# Mutating an antibody Fv against a thioredoxin-like protein

The target is a thioredoxin-like fold domain-containing protein from the Bacteroidota/Chlorobiota group.

Target sequence (residues unprefixed): MKIQIELQHFIGCPNSPILIESVKKAIKDLGNITYHEVIVDSNEKAKKLKFRGSPTLLINGEDFENQPEPDNPALACRYYLEGLPTVDQIKSRILEP

Starting Fv (heavy chain H:, light chain L:, each numbered sequentially): VH: EVTLKESGPALVKPTQTLTLTCTFSGFSLSDEHIGVGWIRQPPGKALEWLANIYAFDSKTYNPSLKNRLTISKDTSKNQVVLTMTNMDPVDTATYYCARWDSNNGAVWGQGTMVTVSS VL: DIQMTQSPSSLSASVGDRVTITCLASEDINNFVAWYQQKPGKAPKLLIYAASRLQSGVPSRFSGSGSGTDYTLTISSLQPEDFATYYCQQQFTLLWTFGGGTKVEIK

Computed backbone of the complex, before any changes:
């Protein structure tokens, strides 16, 4: 079964490249992964995607922190209270039944 | 090594349109994680952000100046161009271009002084 | 728009002093703050990004702190080469804004 990984971000956020690198490291040796990045650079895209802020990691359509789709999506950076997902945390989430 | 250099007229008359070119090296705007923007600084005053352009032709503008600004790029020439219409003496400033990436605020050009007077 | 209110607008300090500069954001910007140093006639130089992360090559006497709306740049032991104007910038939204600047003068 293929696992779908989507990373939503815009370029101006300092956390975007950090999370992208961690995802790439986490999936490097895993099979059955589809990974793609979505650049969210307009209010229209943010509304269409129900954007949770930059960066957002979706695994099979589910937010890594289980945050709900926001009522008013905005082009803003996303705060990670306990820090960005780590390589090990991402691997564990992917491998979770 | 990343470098950026601003070019354009040093003197512009009121009501004229200013066109500034940023020529850069050491990176490409086809890299989806990079943007180029413009910031100005009137003599003795604070920095003011003007506009950004990114790899996928997305553009952001300072809302207070949006009706006067146009930003564009020529990726094959490693250039970004800013056009600002209806210049006024209050627009006298040093104009900087800068490369932005998501890890580091900016790498700035040396700036070019533009004076608006009759 | 997010306004960044920077204080003080200027200060004088002696070599070796601890200097603090503050920025107050008009709304929660979740640590998405950069700090720049600008010397006369020069372009700004990045010191701190993401509120507290030190840019490569910047001396360790510079540090950033804060959360929510309140952010601080600290120079732990002021050096003669630290004479400059300092700016904060919010990077929380795509519509970037700068603080008004703080001029640091060495006594």
């Amino acid at each position: 079964m293929k696992i779908q990984i989507e990373l939503q971000h815009f370029i101006g956020c300092p956390n975007s490249p950090i999370l992208i690198e961690s995802v790439k490291k986490a999936i490097k040796d895993l099979g059955n992964i589809t990974y793609h990045e979505v650049i969210v650079d307009s209010n229209e895209k943010a509304k269409k995607l129900k954007f949770r802020g930059s960066p957002t990691l979706l695994i099979n359509g589910e937010d890594f922190e289980n945050q709900p789709e926001p009522d008013n999506p905005a082009l803003a950076c996303r705060y990670y209270l306990e820090g960005l997902p780590t390589v090990d945390q991402i691997k564990s989430r992917i491998l979770e039944p | 090594e990343v470098t950026l250099k601003e070019s354009g007229p040093a003197l512009v008359k009121p009501t004229q349109t200013l066109t500034l070119t940023c020529t850069f090296s050491g990176f490409s705007l086809s890299d989806e994680h990079i943007g180029v923007g413009w910031i100005r600084q009137p003599p003795g005053k604070a920095l003011e952000w003007l506009a950004n352009i990114y790899a996928f032709d997305s553009k952001t503008y300072n809302p207070s100046l949006k009706n006067r600004l146009t930003i564009s790029k020529d990726t094959s020439k490693n250039q970004v161009v800013l056009t600002m219409t209806n210049m006024d003496p209050v627009d006298t400033a040093t104009y900087y271009c800068a490369r932005w990436d998501s890890n580091n605020g900016a790498v700035w050009g040396q700036g070019t002084m533009v004076t608006v007077s009759s | 728009d997010i306004q960044m209110t920077q204080s003080p607008s200027s200060l004088s300090a002696s070599v070796g002093d601890r200097v603090t500069i503050t920025c107050l954001a008009s709304e929660d910007i979740n640590n998405f703050v950069a700090w720049y140093q600008q010397k006369p006639g020069k372009a700004p130089k990045l010191l701190i990004y993401a509120a507290s992360r030190l840019q490569s090559g910047v001396p360790s006497r510079f540090s950033g702190s804060g959360s929510g709306t309140d952010y601080t740049l600290t120079i732990s032991s002021l050096q003669p080469e630290d004479f400059a104007t300092y700016y904060c910038q919010q990077q929380f939204t795509l519509l970037w804004t700068f603080g008004g600047g703080t001029k640091v003068e060495i006594k």

All structures, and all verdicts on whether binding rises, falls or holds, are computed rather than measured.

## Step 1

Should we worry that H:Ser102Leu + L:Phe92Tyr might harm binding?

Yes, binding is predicted to worsen, so the start remains the baseline. There, H:Ser102 in CDR-H3 rests against helical Pro17, and L:Phe92 in CDR-L3 against Ala76 and Cys77. The variant cannot be placed reliably, leaving the cause open.

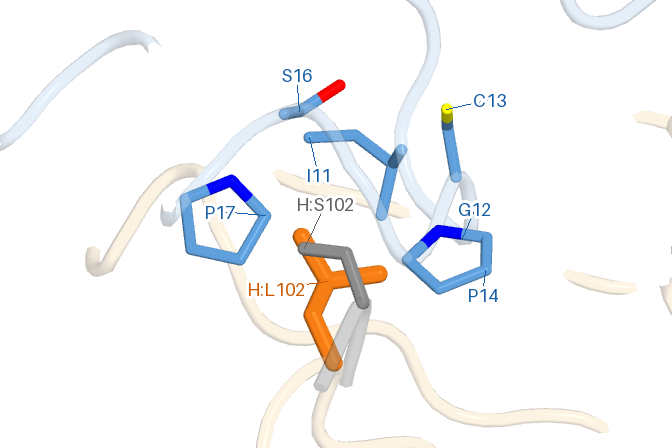
H:Ser102Leu near Pro14, Ser16 and Pro17, with the old side chain gray, the new orange and target residues blue. The close-ups each come from a single predicted structure, whose polar contacts are dashed; the discussion ignores those that don't recur across predictions.

## Step 2

Does H:Phe56Ser + L:Phe92Lys tend to improve or spoil binding?

It improves predicted binding and becomes the baseline. In CDR-H2, H:Ser56 hydrogen-bonds to loop residue Asp41, whereas phenylalanine had no lasting contact, and H:Tyr54 now meets Asp41 too. L:Lys92 keeps a backbone hydrogen bond to Cys77 but gives up the ring's packing, while H:Asn103 loosens from Pro17. Pairing a hydroxyl with a carboxylate plausibly outweighs these losses, though neither mutation is tested alone.

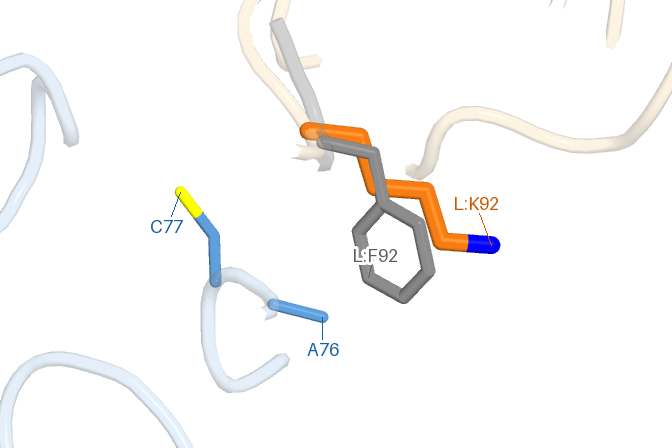
L:Phe92Lys beside Ala76 and Cys77.

## Step 3

Is the H:Ser56His version a better binder than the baseline?

No, it is predicted to be far poorer and is dropped. No dependable bound structure emerges, but the bulkier ring probably cannot reproduce serine's hydrogen bond to Asp41.

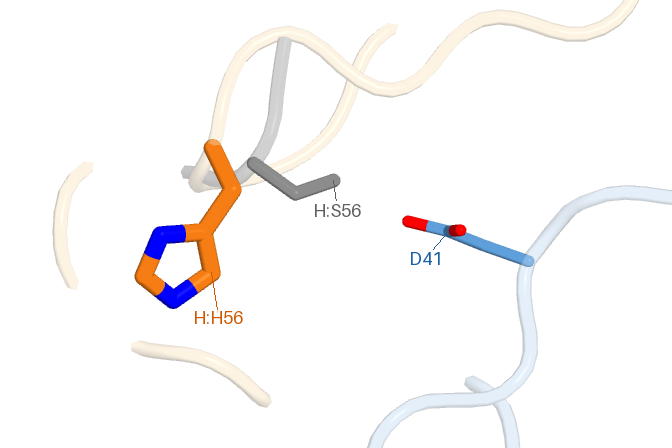
H:Ser56His beside Asp41.

## Step 4

What is the expected effect of H:Thr60Ile + H:Asn103Tyr + L:Leu94Ile?

It is expected to enhance binding, and all three mutations carry forward. L:Ile94 in CDR-L3 retains hydrophobic packing with Phe10 and Leu75 and adds a backbone hydrogen bond to Leu75. H:Ile60 extends a faint contact with Asp41 to Ser42 and Leu75, as H:Tyr103 does from Pro17 to Ile20 and Glu37. L:Phe32 also gains Tyr79. The credit cannot be divided.

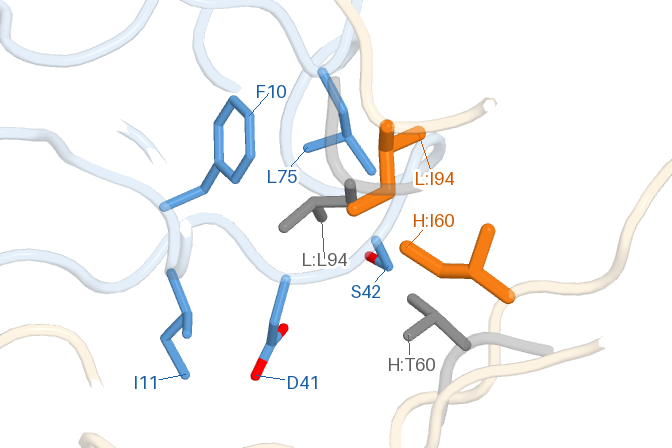
L:Leu94Ile and H:Thr60Ile among Phe10, Asp41, Ser42 and Leu75.

## Step 5

What consequence does L:Asn30Gln + L:Lys92Leu have for binding?

Essentially none is predicted, and the baseline stands. L:Gln30 in CDR-L1 lies against Tyr79 as the shorter amide did. L:Leu92 keeps the backbone bond to Cys77 and adds packing there, without a net gain for the pair.

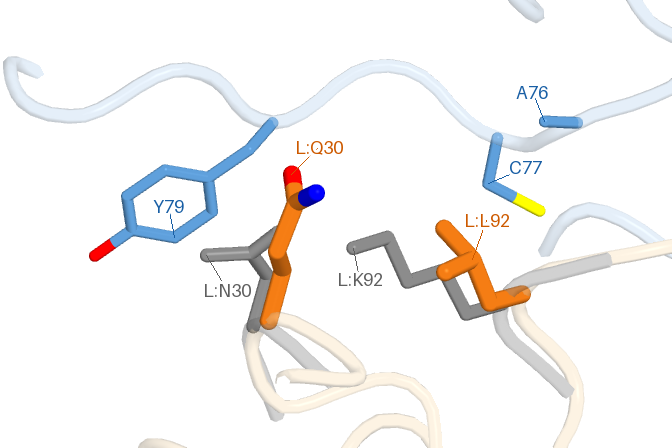
L:Lys92Leu and L:Asn30Gln with Ala76, Cys77 and Tyr79.

## Step 6

With H:Ser58Thr + L:Arg53Val, would the complex be more or less stable?

Much less stable, by prediction, so neither is kept. In the baseline, H:Ser58 in CDR-H2 hydrogen-bonds to Asp41, and L:Arg53 in CDR-L2 to Asn15. Valine cannot make such a side-chain bond, and threonine's methyl may crowd Asp41, but the modelled complex is too uncertain to assign blame.

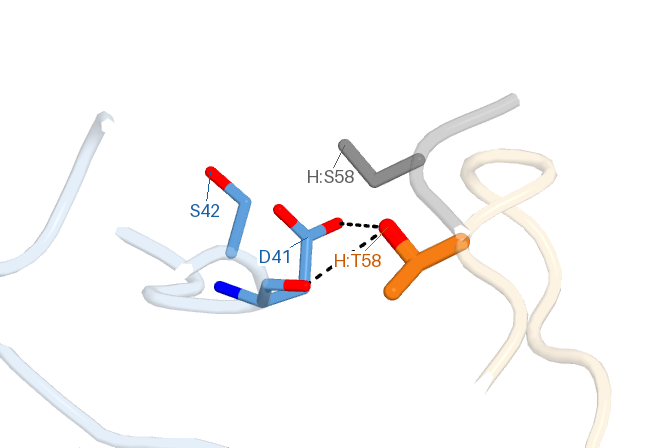
H:Ser58Thr near Asp41 and Ser42.

## Step 7

Is there reason to fear that H:Gly35Ala harms binding?

No, it is predicted to enhance it and joins the baseline. Glycine at this CDR-H1 position only grazes Ile11, whereas alanine packs against it. The methyl probably fills a small hydrophobic gap, outweighing the lost contact between L:Phe32 and Tyr79.

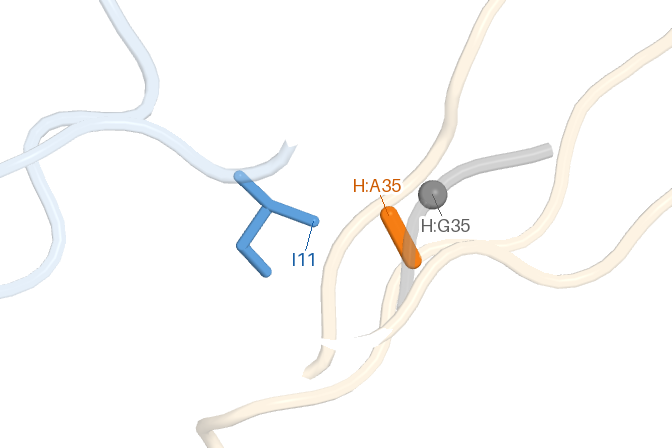
H:Gly35Ala beside Ile11.

## Step 8

Does L:Phe32Leu tend to help or hurt binding?

It hurts computed binding, so phenylalanine stays. This CDR-L1 ring spans Pro14, Cys77 and Arg78. Leucine misses Arg78, and L:Ala50 loses Pro14, suggesting that the site needs a broad side chain as well as a hydrophobic one.

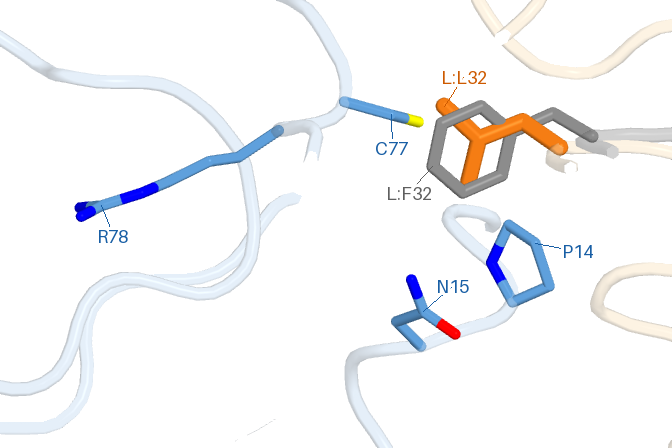
L:Phe32Leu among Pro14, Asn15, Cys77 and Arg78.

## Step 9

Does H:Ser56Tyr make a better binder than the baseline?

No, the prediction is a far poorer one, and serine stays. Tyrosine forfeits the Asp41 hydrogen bond and finds no stable partner, although L:Phe32 regains Tyr79. A hydroxyl apparently helps here only on a short side chain.

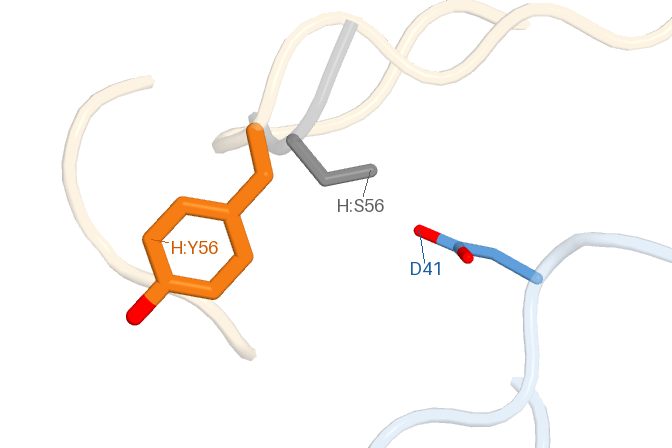
H:Ser56Tyr beside Asp41.

## Step 10

What effect should we expect from L:Asn30Val + L:Lys92Phe?

Stronger binding is expected, and both enter the baseline. L:Phe92 restores packing against Ala76 and Cys77 while keeping the backbone bond. L:Val30 meets Tyr79 as asparagine did, but with a nonpolar surface. Either or both may help by burying hydrophobic area against this loop.

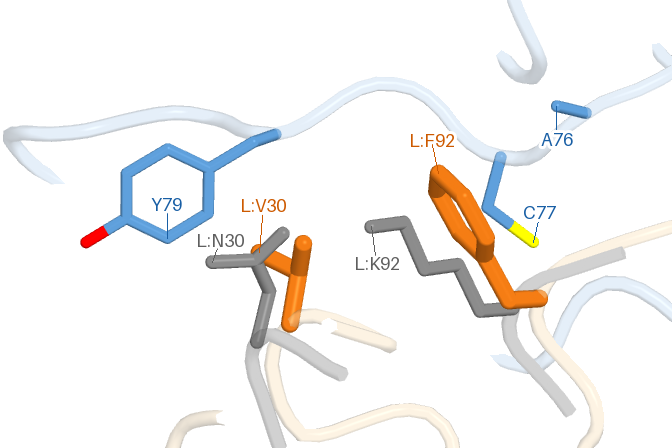
L:Lys92Phe and L:Asn30Val with Ala76, Cys77 and Tyr79.

## Step 11

What does L:Phe32Ala do to binding?

Modelled binding becomes weaker, and the mutation is discarded. Alanine reaches Pro14 but neither Cys77 nor Arg78, again suggesting that the ring bridges two target loops. H:Ser102 also loses its hydrogen bond and packing with His9.

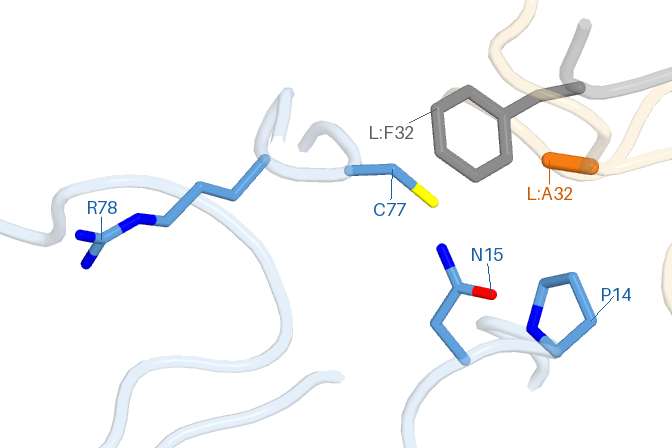
L:Phe32Ala among Pro14, Asn15, Cys77 and Arg78.

## Step 12

If H:Ala106Glu went into the binder, would the complex be more or less stable?

More stable, as computed, so it is adopted. Neither residue at this CDR-H3 position touches the target consistently, and the contacts do not explain the gain.

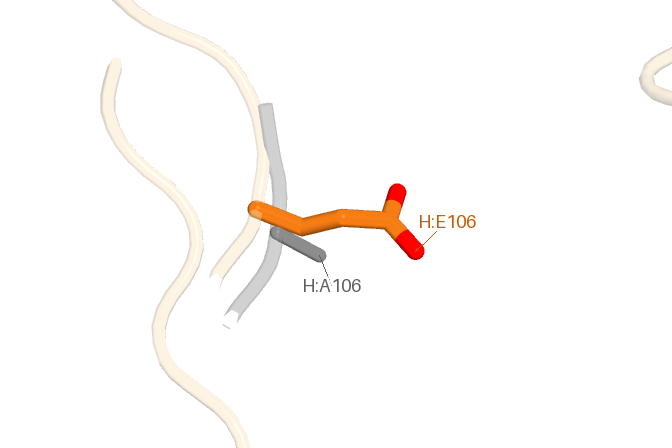
H:Ala106Glu, with no target residue close enough to draw.

## Step 13

Should we be concerned about binding with H:His33Val?

Yes, it is predicted to weaken, so histidine stays. H:His33 in CDR-H1 merely brushes Ile11, and valine adds only glancing contacts with Glu37 and Ile39. The cost may be indirect: H:Tyr103 loses its packing against Glu37, although L:Phe32 gains Asn15.

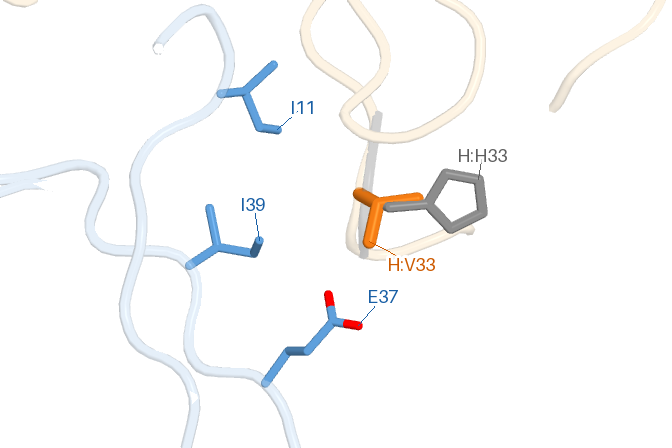
H:His33Val near Ile11, Glu37 and Ile39.

## Step 14

Does H:His33Lys + H:Ser56Lys + L:Val33Leu tend to improve or spoil binding?

It spoils predicted binding badly and is rejected. H:Lys33 forms a salt bridge with Glu37 but approaches the similarly charged Lys24. H:Lys56 loses the Asp41 hydrogen bond, and L:Leu33, like valine, has no persistent target contact. Steps 3 and 9 make the loss of H:Ser56 a likely contributor.

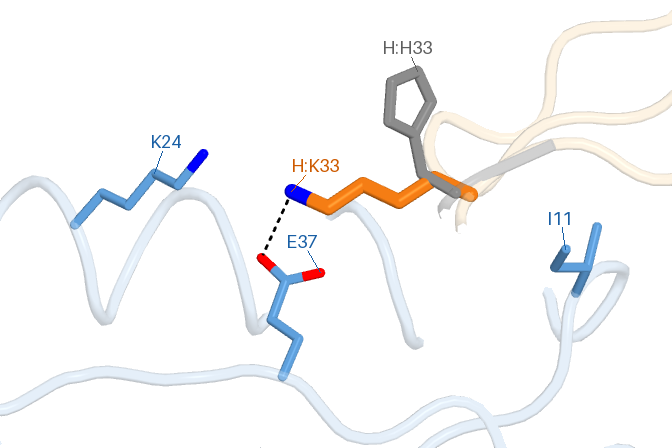
H:His33Lys near Ile11, Lys24 and Glu37.

## Step 15

Is the H:Ser58Tyr + L:Phe32Met + L:Gln91Tyr version a better binder?

No, it is computed to be far poorer, and the baseline holds. The mutations replace a hydrogen-bond partner of Asp41 and two side chains lying against Pro14. Without a trustworthy model of the complex, their effects cannot be separated.

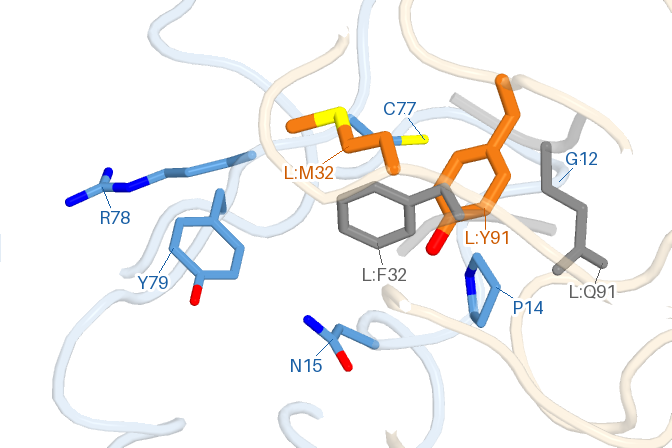
L:Phe32Met and L:Gln91Tyr around Gly12, Pro14, Cys77 and Tyr79.

## Step 16

How is H:Ser58Gln + L:Phe92Lys + L:Thr93Asn expected to affect binding?

It is expected to diminish it greatly, so none is kept. H:Gln58 touches Asp41 and Ser42 without serine's hydrogen bond, and L:Lys92 retains only the backbone bond to Cys77. Packing of H:Tyr103 with Glu37 and L:Gln91 with Pro14 also disappears. New packing of L:Asn93 with Ala76 and L:Phe32 with Tyr79 apparently cannot compensate.

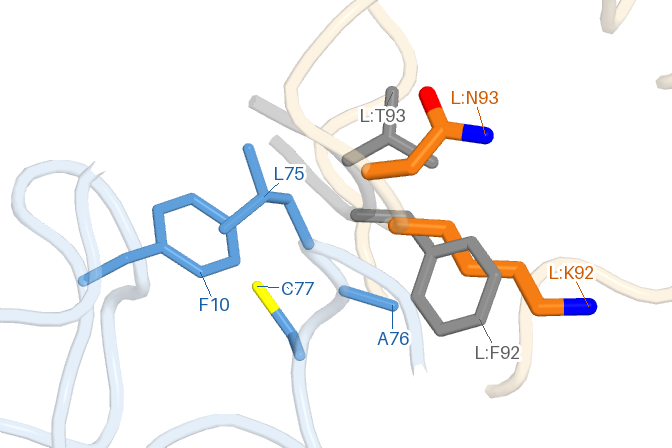
L:Phe92Lys and L:Thr93Asn near Phe10, Leu75, Ala76 and Cys77.

## Step 17

What consequence does L:Gln91Leu have for binding?

Predicted binding becomes weaker, so glutamine stays. L:Gln91 in CDR-L3 sits against Pro14, whereas leucine only skims Cys77. L:Tyr49 picks up Pro14, but H:Tyr103 loses its packing with Glu37. Fit seems to matter more here than hydrophobicity.

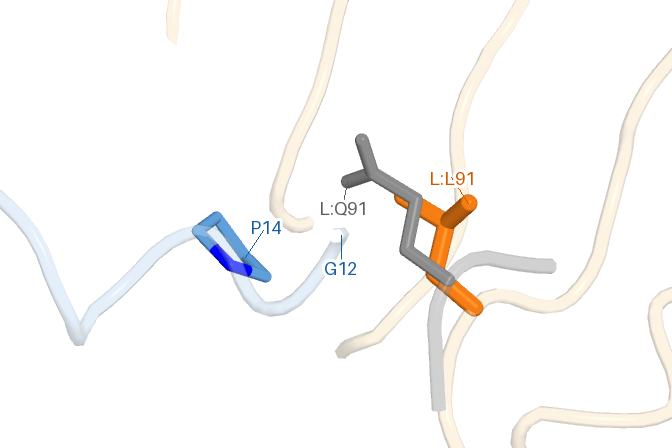
L:Gln91Leu beside Gly12 and Pro14.

## What this target wants

The best design is the baseline from step 12, predicted to bind far better than the start. It carries H:Gly35Ala + H:Phe56Ser + H:Thr60Ile + H:Asn103Tyr + H:Ala106Glu + L:Asn30Val + L:Leu94Ile, and its interface is modelled with confidence.

Final sequence: VH: EVTLKESGPALVKPTQTLTLTCTFSGFSLSDEHIAVGWIRQPPGKALEWLANIYASDSKIYNPSLKNRLTISKDTSKNQVVLTMTNMDPVDTATYYCARWDSYNGEVWGQGTMVTVSS VL: DIQMTQSPSSLSASVGDRVTITCLASEDIVNFVAWYQQKPGKAPKLLIYAASRLQSGVPSRFSGSGSGTDYTLTISSLQPEDFATYYCQQQFTILWTFGGGTKVEIK

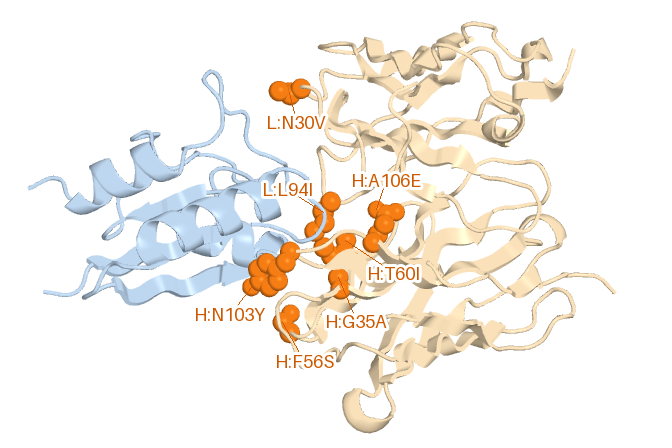
The final complex, with the target pale blue, the binder pale orange and side chains that differ from the start as orange spheres.

On the heavy chain, the predictions favor short hydroxyl side chains, H:Ser56 and H:Ser58, bonded to Asp41, with H:Ala35 and H:Tyr54 covering Ile11. H:Ser102 and H:Tyr103 hydrogen-bond to the strand residues His9 and Glu37, and H:Glu106 is favored for no evident reason.

On the light chain, they favor mostly nonpolar packing against loops: the rings of L:Phe32 and L:Phe92 around Cys77, L:Val30 on Tyr79 and L:Ile94 on Phe10 and Leu75. L:Gln91 on Pro14 and backbone bonds to Leu75 and Cys77 support this arrangement.

They argue against bulky replacements for H:Ser56, smaller ones for L:Phe32, and the mutations H:His33Val and L:Gln91Leu. Replacing H:Ser58 also looks risky: every such variant is predicted to bind far worse, although each carries other mutations too.